# Fitting a minibinder to SAP18

A tyrosine stands on an exposed strand of SAP18, a subunit of a histone deacetylase complex. Beside that strand runs a helix bearing both glutamates and hydrophobic side chains. Together they form the site for an 87-residue minibinder.

Target sequence: MALESRITQEEIKKEPEKPIDREKTCPLLLRVFTTNNGRHHRVDEFNRGNVPSSELQIYTWMDATLKELTGLVKEVYPDARKKGTMFNFAIVFPDNRSKMYRLKDIGSTVSGRKGTDDAMTLQSQRFQIGDYLDIAITPPNRASLLGPRMRPF

Starting binder: QKYKVKVILYNDDGEPELVAKVEIEKARSDLELAALAADKLKDFMKKIKKILASSPRFNLIKTSDGKFIFILTTKDGKTEFRIEIEQ

Predicted structure:
């Protein structure tokens, strides 16, 4: 008779995430890139070993939440503490097929407000060692940004 | 090359208070800089020990312009202690 297993090989390999004891775990280097115009960096800025210039090197753990990471970004950029500032998080990772980088939006936070993504962790989004984190910061006046026709050149 | 080290404690209202400035003359690595900063700050160790006994979360941030920010937060994310190191 056919096998009655309800578990595929992928389901068996998907183990529960381990809790992290930060006192016993070496932190990872999280390479974070920020914008202040509400748009993520273009993925081609990460190709051929390049990275955008706005790098923050944060030593943290895989159980870091989006709320925690937002707080760390605010320690570097105090203007982002302004109520209503939006933080859009994306993982930047290499695509196996094209060998080019891709960007996956994962969630957002807002200064001065509780959000449903606040408790989301890097490990819950399958962040891997060597991935980048891109954070698009939108000031509270909304990025009614200059359109392409209003750019200085 | 001199590094300026600022020690910042956060009061009960969450407001930062600069409590010390020290200088470090020379460091050969990020780790050595952290160790030299810790040595210069021994006089604040009593307050730091009390914060550390509460099992805080540690974060180190290095910016692209070479500034280091060491942060101790509570498990719920409230910052209690901050060290800034810059040239």
């Amino acid at each position: 008779m056919a096998l009655e297993s309800r578990i595929t090989q992928e389901e068996i390999k998907k183990e529960p995430e381990k809790p992290i004891d930060r006192e016993k775990t070496c932190p990872l280097l999280l390479r974070v890139f920020t914008t202040n115009n509400g748009r993520h960096h273009r993925v081609d800025e990460f190709n051929r070993g390049n990275v955008p210039s706005s790098e923050l090197q944060i030593y943290t753990w895989m159980d870091a939440t989006l709320k925690e990471l937002t707080g760390l970004v605010k320690e570097v950029y105090p203007d982002a503490r302004k109520k209503g500032t939006m933080f859009n998080f994306a993982i930047v990772f290499p695509d196996n097929r094209s060998k080019m980088y891709r960007l996956k939006d994962i969630g957002s936070t807002v200064s001065g407000r509780k959000g449903t993504d606040d408790a989301m962790t890097l490990q819950s989004q399958r962040f891997q060692i060597g991935d980048y984190l891109d954070i698009a910061i939108t000031p509270p006046n909304r990025a009614s940004l200059l359109g392409p026709r209003m750019r200085p050149f | 090359q001199k590094y300026k080290v600022k020690v910042i404690l956060y009061n009960d209202d969450g407001e930062p208070e600069l409590v010390a400035k020290v200088e470090i003359e020379k460091a050969r690595s990020d780790l050595e800089l952290a160790a030299l900063a810790a040595d210069k700050l021994k006089d604040f160790m009593k307050k730091i020990k009390k914060i550390l006994a509460s099992s805080p979360r540690f974060n180190l941030i290095k910016t692209s312009d070479g500034k280091f920010i060491f942060i101790l937060t509570t498990k719920d994310g409230k910052t209690e202690f901050r060290i800034e190191i810059e040239q």

Every structure and binding verdict here is predicted by computation, and none is measured.

The binder's third strand pairs with the target strand carrying that tyrosine, Tyr59, while its sheet reaches the target helix around Glu68, Leu72, Glu75 and Val76. All changes are in the binder, and target residues are labelled as such. Each mutant is built on, and compared with, the baseline: the best design so far.

## Valine at 57, arginine at 79

Q: Valine in place of Arg57 and arginine in place of Thr79: good idea or bad idea for binding?

A: Bad idea; predicted binding drops. Arg57 forms a salt bridge with target Glu68, which valine cannot do, and Thr79 hydrogen-bonds to target Glu75. The mutant has no reliable pose, so neither change can be singled out.

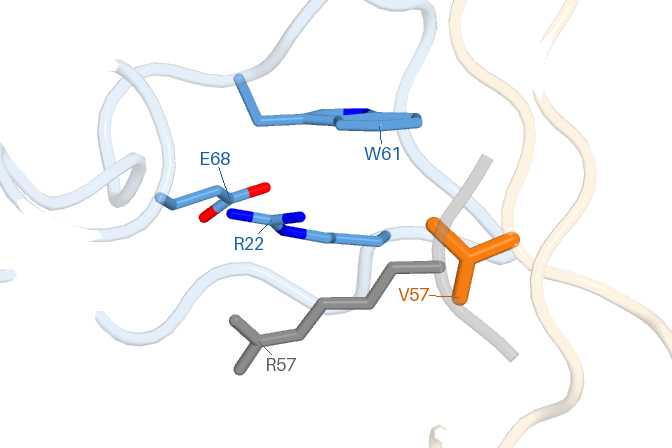
Valine in place of Arg57 near target Arg22, Trp61 and Glu68, with the old side chain gray, the new orange and target residues blue. In every panel, a dashed line is a polar contact in that particular model; the text goes by what most predictions agree on, which may be fewer bonds.

## Phenylalanine at 61, lysine at 82

Q: Could phenylalanine in place of Ile61 and lysine in place of Arg82 boost affinity?

A: No, they likely reduce it. Ile61 nestles against target Ile58, Leu72 and Val76, while Arg82 grips target Glu75. A ring may crowd that hydrophobic patch, but the mutant's placement is too uncertain to tell.

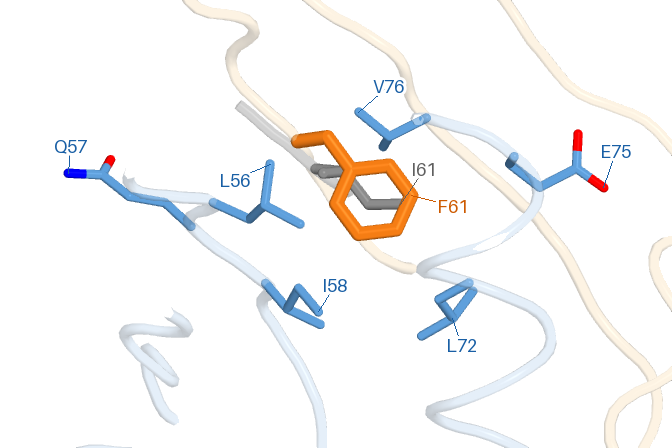
Phenylalanine in place of Ile61 among target Ile58, Leu72 and Val76.

## Isoleucine at 64, alanine at 69

Q: Do isoleucine in place of Ser64 and alanine in place of Ile69 make the association less stable?

A: Yes, it is predicted to be less stable. In the baseline, Ser64 hydrogen-bonds to the backbones of target Ser53 and Glu55, and Ile69 touches target Val76. Alanine has less reach, but no dependable pose shows what is lost.

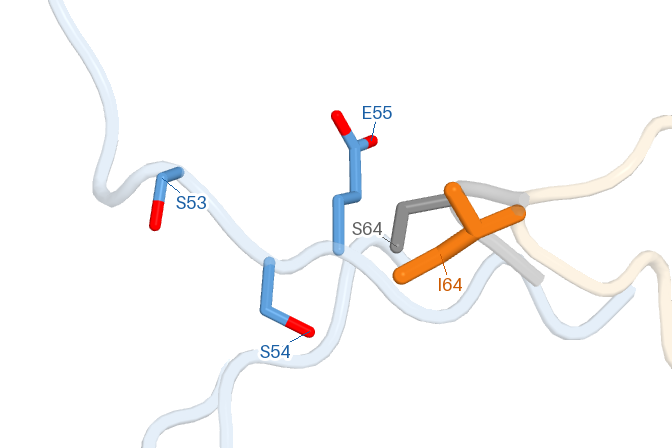
Isoleucine in place of Ser64 beside target Ser53 and Glu55.

## Isoleucine at 31, proline at 53

Q: Would isoleucine in place of Leu31 and proline in place of Ala53 strengthen the grip?

A: Yes, the modelled grip strengthens, making this the baseline. Neither position steadily touches the target, before or after. Elsewhere, Lys62 gains packing against target Gln57 and Ser64 loses its bond to target Ser53. Proline may stiffen its loop, but the contacts offer no clear explanation.

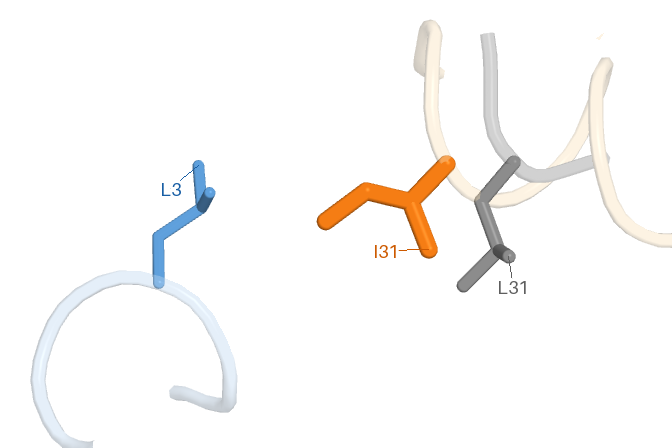
Isoleucine in place of Leu31, with target Leu3.

## Lysine at 10, methionine at 71

Q: Lysine in place of Tyr10 and methionine in place of Ile71: good or bad for binding?

A: Bad; expected binding falls. Both original residues meet target Glu75, Tyr10 through a hydrogen bond and Ile71 through packing. Lysine might seem suited to a glutamate, yet this mutant cannot be placed with confidence.

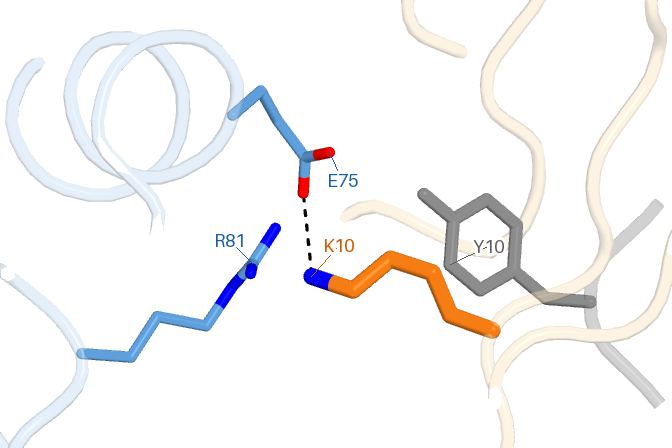
Lysine in place of Tyr10 near target Glu75 and Arg81.

## Tyrosine at 58, aspartate at 78

Q: Could tyrosine in place of Phe58 and aspartate in place of Lys78 raise affinity?

A: Yes, they likely do, and both carry forward. Phe58 only brushes target Trp61; tyrosine brushes target Arg22 too. Position 78 makes no steady contact either way. Asn59 gains a hydrogen bond to target Glu68, a possible indirect benefit.

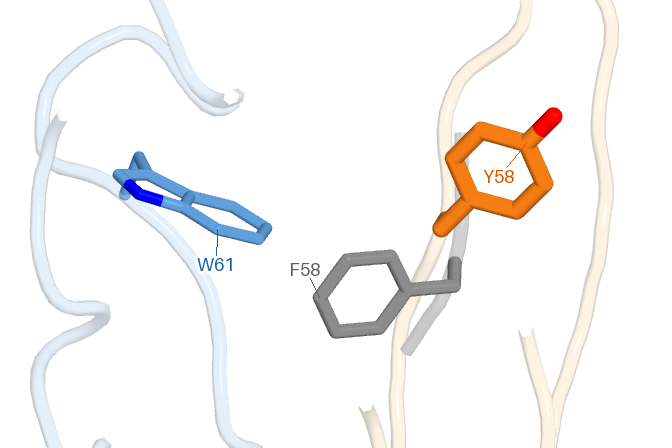
Tyrosine in place of Phe58 beside target Trp61.

## Tryptophan at 58, tyrosine at 71

Q: Do tryptophan in place of Tyr58 and tyrosine in place of Ile71 destabilize the complex?

A: Yes, predicted stability falls sharply. Yet tryptophan packs against target Pro27 and Trp61, tyrosine keeps isoleucine's contacts with target Leu72 and Glu75, and Arg57 gains bonds to target Asp63. The contacts do not explain the loss.

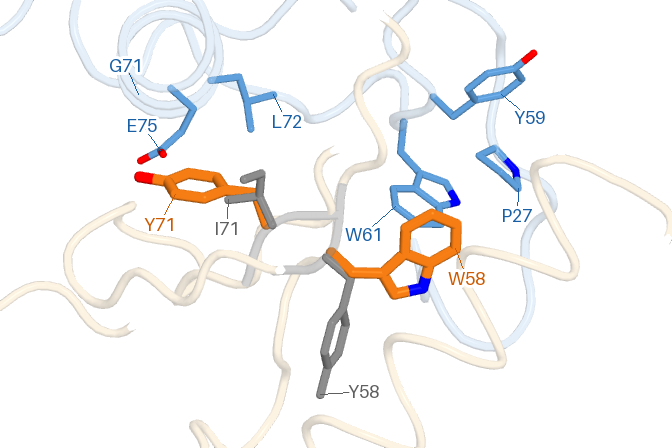
Tryptophan in place of Tyr58 and tyrosine in place of Ile71, with target Pro27, Trp61, Leu72 and Glu75.

## Isoleucine at 57

Q: Would isoleucine in place of Arg57 tighten the binder's hold?

A: No, the computed hold is far weaker. Isoleucine still packs against target Arg22 and removes the closeness of two positive charges, but it forfeits the salt bridge to target Glu68. Since this change comes alone, it suggests that the bridge outweighs the repulsion.

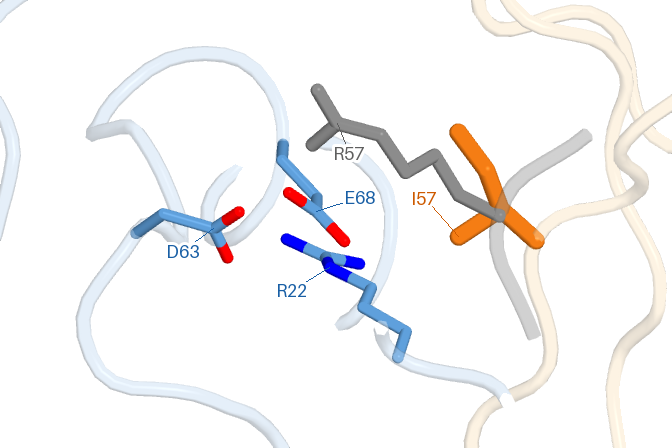
Isoleucine in place of Arg57 near target Arg22, Asp63 and Glu68.

## Aspartate at 59, glutamine at 64

Q: Aspartate in place of Asn59 and glutamine in place of Ser64: good idea or bad?

A: Bad; predicted binding plunges, and no trustworthy pose remains. Ser64 only grazes the target, whereas Asn59 hydrogen-bonds to target Thr60 and Glu68. Aspartate lacks the amide's donor group and would probably repel that glutamate.

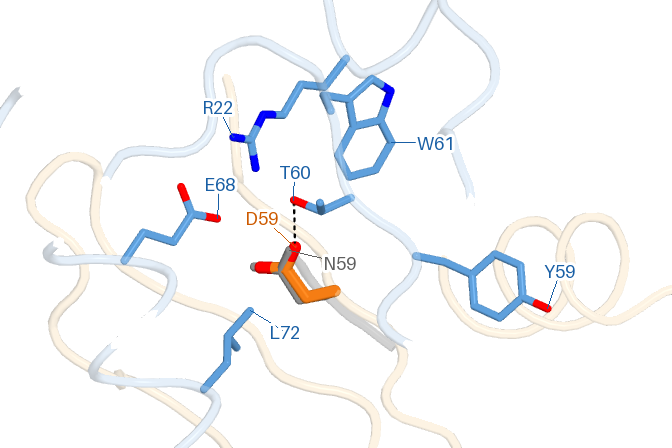
Aspartate in place of Asn59 near target Thr60, Glu68 and Leu72.

## Valine at 2, leucine at 34

Q: Could valine in place of Lys2 and leucine in place of Ala34 boost binding?

A: Yes, they likely boost it, giving a new baseline. Position 2 makes no steady contact. Leucine reaches from the binder's helix to target Tyr59 and Trp61, which alanine does not, plausibly burying aromatic surface. Lys42 also gains a salt bridge to target Glu23, and Arg57 a hydrogen bond to the backbone of target Asp63.

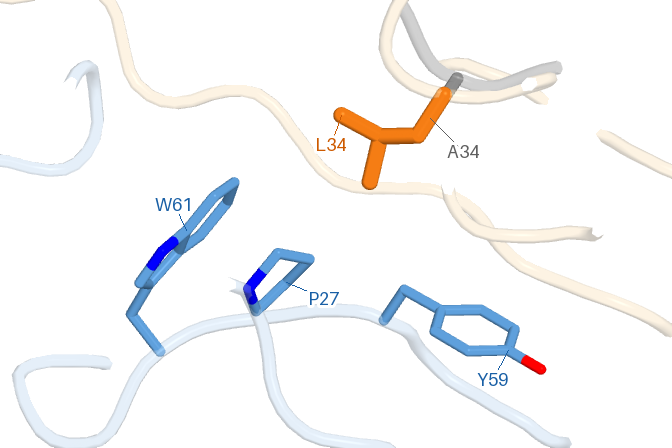
Leucine in place of Ala34 near target Pro27, Tyr59 and Trp61.

## Phenylalanine at 61, leucine at 69

Q: Do phenylalanine in place of Ile61 and leucine in place of Ile69 make the association less stable?

A: Yes, far less in the prediction, with no reliable pose. Ile69 has no steady contact in this baseline, while Ile61 still occupies the target's hydrophobic patch. Both mutants with Phe61 lose ground, suggesting the ring fits poorly, though it is never tested alone.

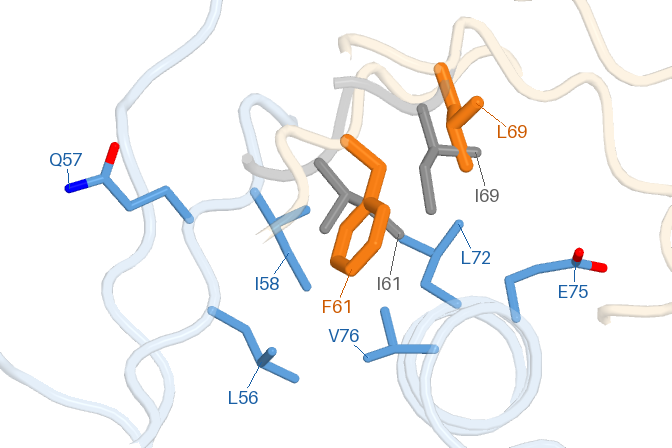
Phenylalanine in place of Ile61 and leucine in place of Ile69, with target Ile58, Leu72 and Val76.

## Methionine at 59 and 64

Q: Would methionine in place of both Asn59 and Ser64 strengthen the grip?

A: No, the expected grip weakens. Met59 packs against target Thr60, Glu68 and Leu72 without asparagine's hydrogen bonds. Met64 leans on target Glu55, and Leu34 loses target Tyr59. Packing seems a poor substitute for polar bonds at 59.

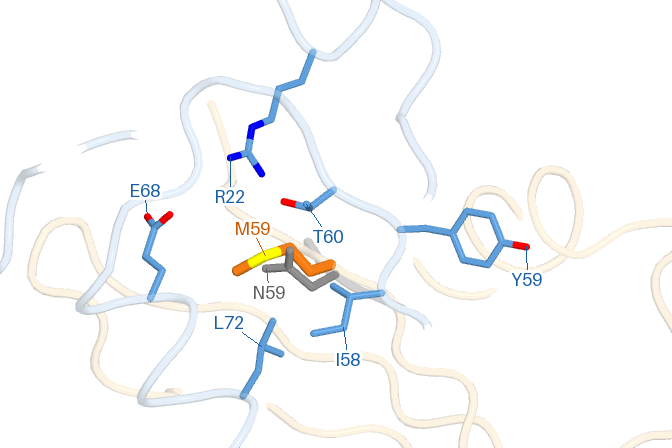
Methionine in place of Asn59 near target Thr60, Glu68 and Leu72.

## Lysine at 34, phenylalanine at 57

Q: Lysine in place of Leu34 and phenylalanine in place of Arg57: good or bad for affinity?

A: Bad; predicted affinity drops steeply, and the pose is uncertain. Lysine puts a charge where leucine meets target Tyr59 and Trp61, and phenylalanine cannot form a salt bridge with target Glu68. Either could account for the loss.

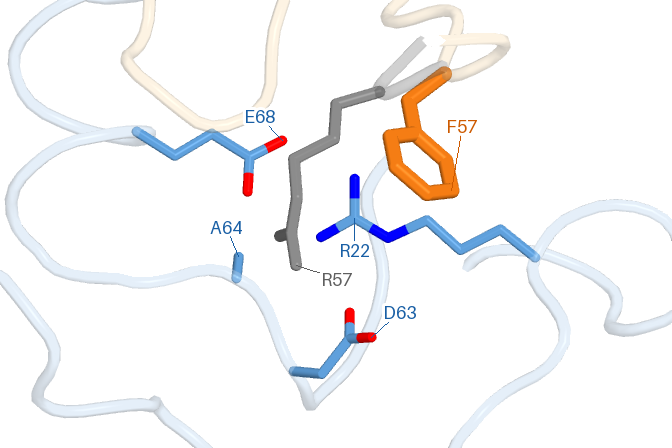
Phenylalanine in place of Arg57 near target Arg22, Asp63 and Glu68.

## Tyrosine at 60, methionine at 69

Q: Could tyrosine in place of Leu60 and methionine in place of Ile69 improve binding?

A: No, they likely reduce it greatly. Tyr60 keeps leucine's backbone bond and packing with target Tyr59, and Met69 adds contact with target Glu75 and Val76. However, Leu34 loses target Tyr59, perhaps crowded by the new ring.

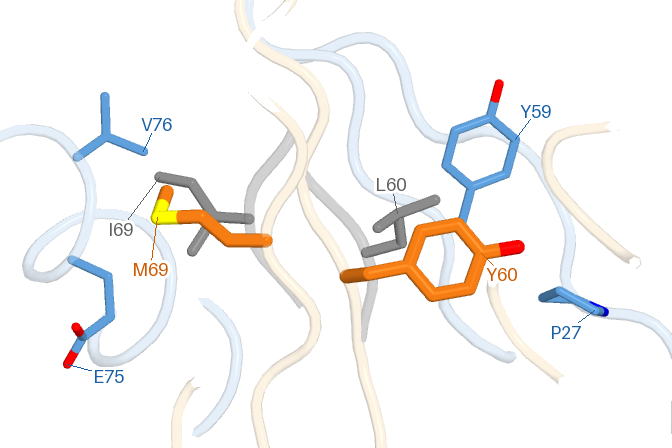
Tyrosine in place of Leu60 and methionine in place of Ile69, with target Pro27, Tyr59, Glu75 and Val76.

## Proline at 52

Q: Does proline in place of Leu52 make the complex less stable?

A: No, it is predicted to be more stable, and becomes the baseline. Neither residue steadily contacts the target, although Arg82 no longer sits near the like charge of target Arg81. The effect is presumably indirect, perhaps through a stiffer loop.

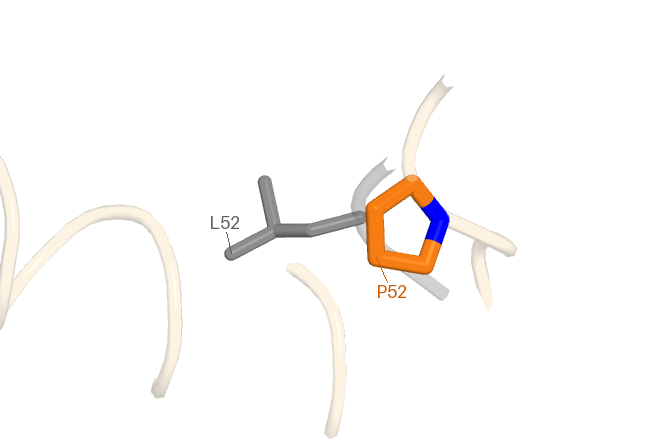
Proline in place of Leu52, with no target residue close enough to draw.

## Arginine at 62, alanine at 77

Q: Would arginine in place of Lys62 and alanine in place of Gly77 firm up the grip?

A: No, modelled binding stays roughly level, so the baseline stands. Arg62 keeps the backbone bond to target Gln57 and adds packing there. Ala77 and the backbone of Asp76 engage target Lys67, to no evident benefit.

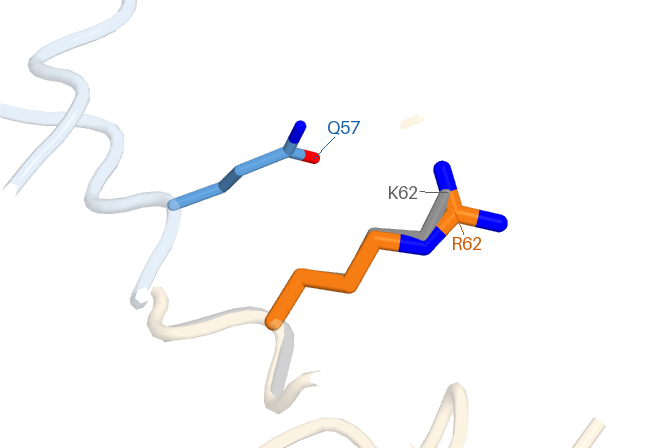
Arginine in place of Lys62 beside target Gln57.

## Alanine at 36, leucine at 79

Q: Alanine in place of Leu36 and leucine in place of Thr79: good idea or bad?

A: Neither, really. Predicted binding holds steady, and the baseline stays. Position 36 makes no steady contact. Leu79 keeps threonine's packing against target Glu75 but not its hydrogen bond, which therefore looks dispensable.

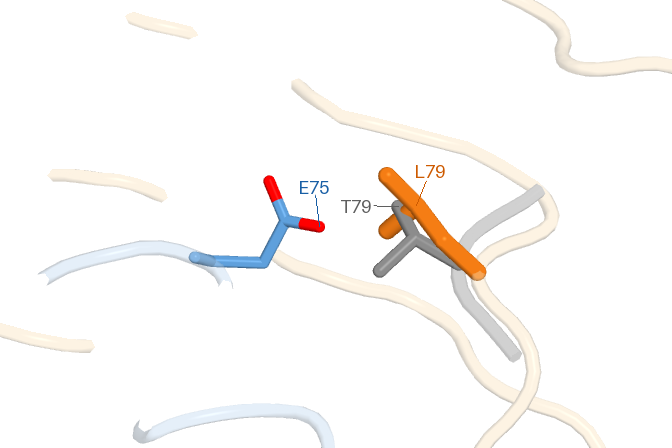
Leucine in place of Thr79 beside target Glu75.

## Arginine at 42, lysine at 64

Q: Could arginine in place of Lys42 and lysine in place of Ser64 boost affinity?

A: Yes, they likely do, and both are kept. Where serine just grazes target Glu55, the longer lysine hydrogen-bonds to the backbone of target Ser53. Arg42 gives up the salt bridge to target Glu23, while Tyr58 gains packing there. The credit cannot be divided.

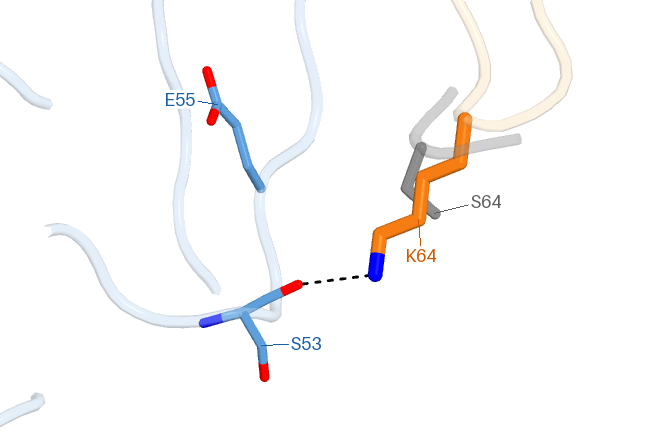
Lysine in place of Ser64 near target Ser53 and Glu55.

## Arginine at 47 and 62

Q: Does arginine in place of both Lys47 and Lys62 make the association less stable?

A: No, computed stability is about the same, leaving the baseline unchanged. Position 47 has no steady contact, and the bond from 62 to target Gln57 needs only backbone. Tyr58 loses its hydrogen bond to target Glu23 and its packing against target Trp61, without apparent cost.

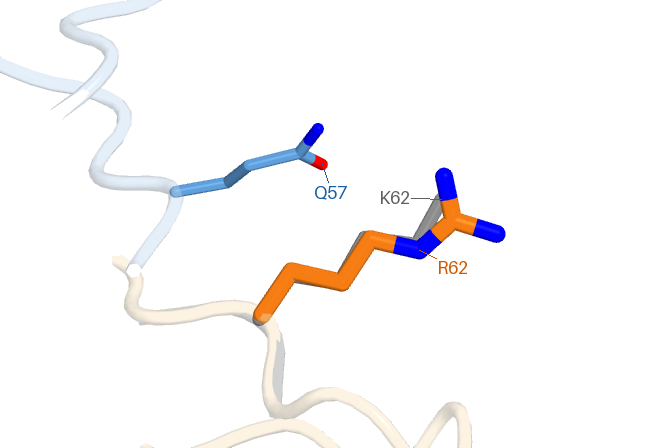
Arginine in place of Lys62 next to target Gln57.

## What SAP18 wants from a binder

The best design is the mutant that introduces Arg42 and Lys64. It also carries Val2, Ile31, Leu34, Pro52, Pro53, Tyr58 and Asp78. Its modelled interface is confident, and it is predicted to bind far better than the start.

Final binder: QVYKVKVILYNDDGEPELVAKVEIEKARSDIELLALAADKLRDFMKKIKKIPPSSPRYNLIKTKDGKFIFILTTKDGDTEFRIEIEQ

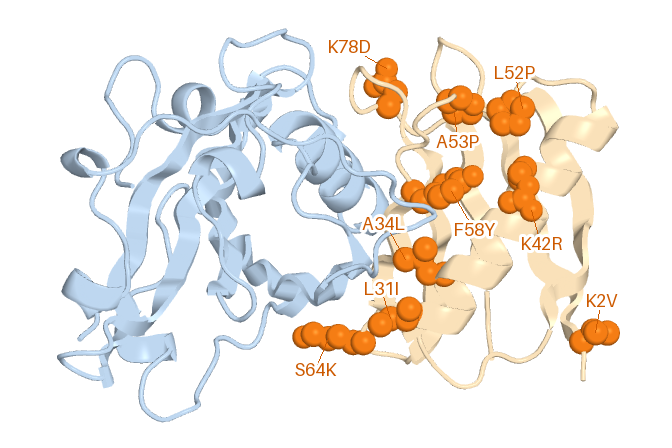
The whole final complex, with the target pale blue, the binder pale orange and side chains that differ from the start as orange spheres.

The predictions favor a binder strand that pairs, through the backbone of Leu60 and Lys62, with target Tyr59 and Gln57. Along it, they favor arginine at 57 for target Glu68 and Asp63, asparagine at 59 for target Thr60 and Glu68, and isoleucine at 61 for target Leu72 and Val76.

On one flank, aliphatic Ile31 and Leu34 cover target Pro27 and Tyr59, with Tyr58 reaching target Glu23 and Trp61. On the other, Ile71 packs against the target helix and Arg82 pairs with target Glu75. Lys64 bonds to target Ser53 at the strand's end, and proline at 52 helps without touching the target. Positions 62 and 79 appear tolerant.

The predictions disfavor hydrophobic replacements for Arg57 most clearly. Paired changes also caution against aspartate or methionine at 59, lysine at 34, and bulkier rings at 58, 60, 61 or 71. Extra contacts alone do not ensure better predicted binding.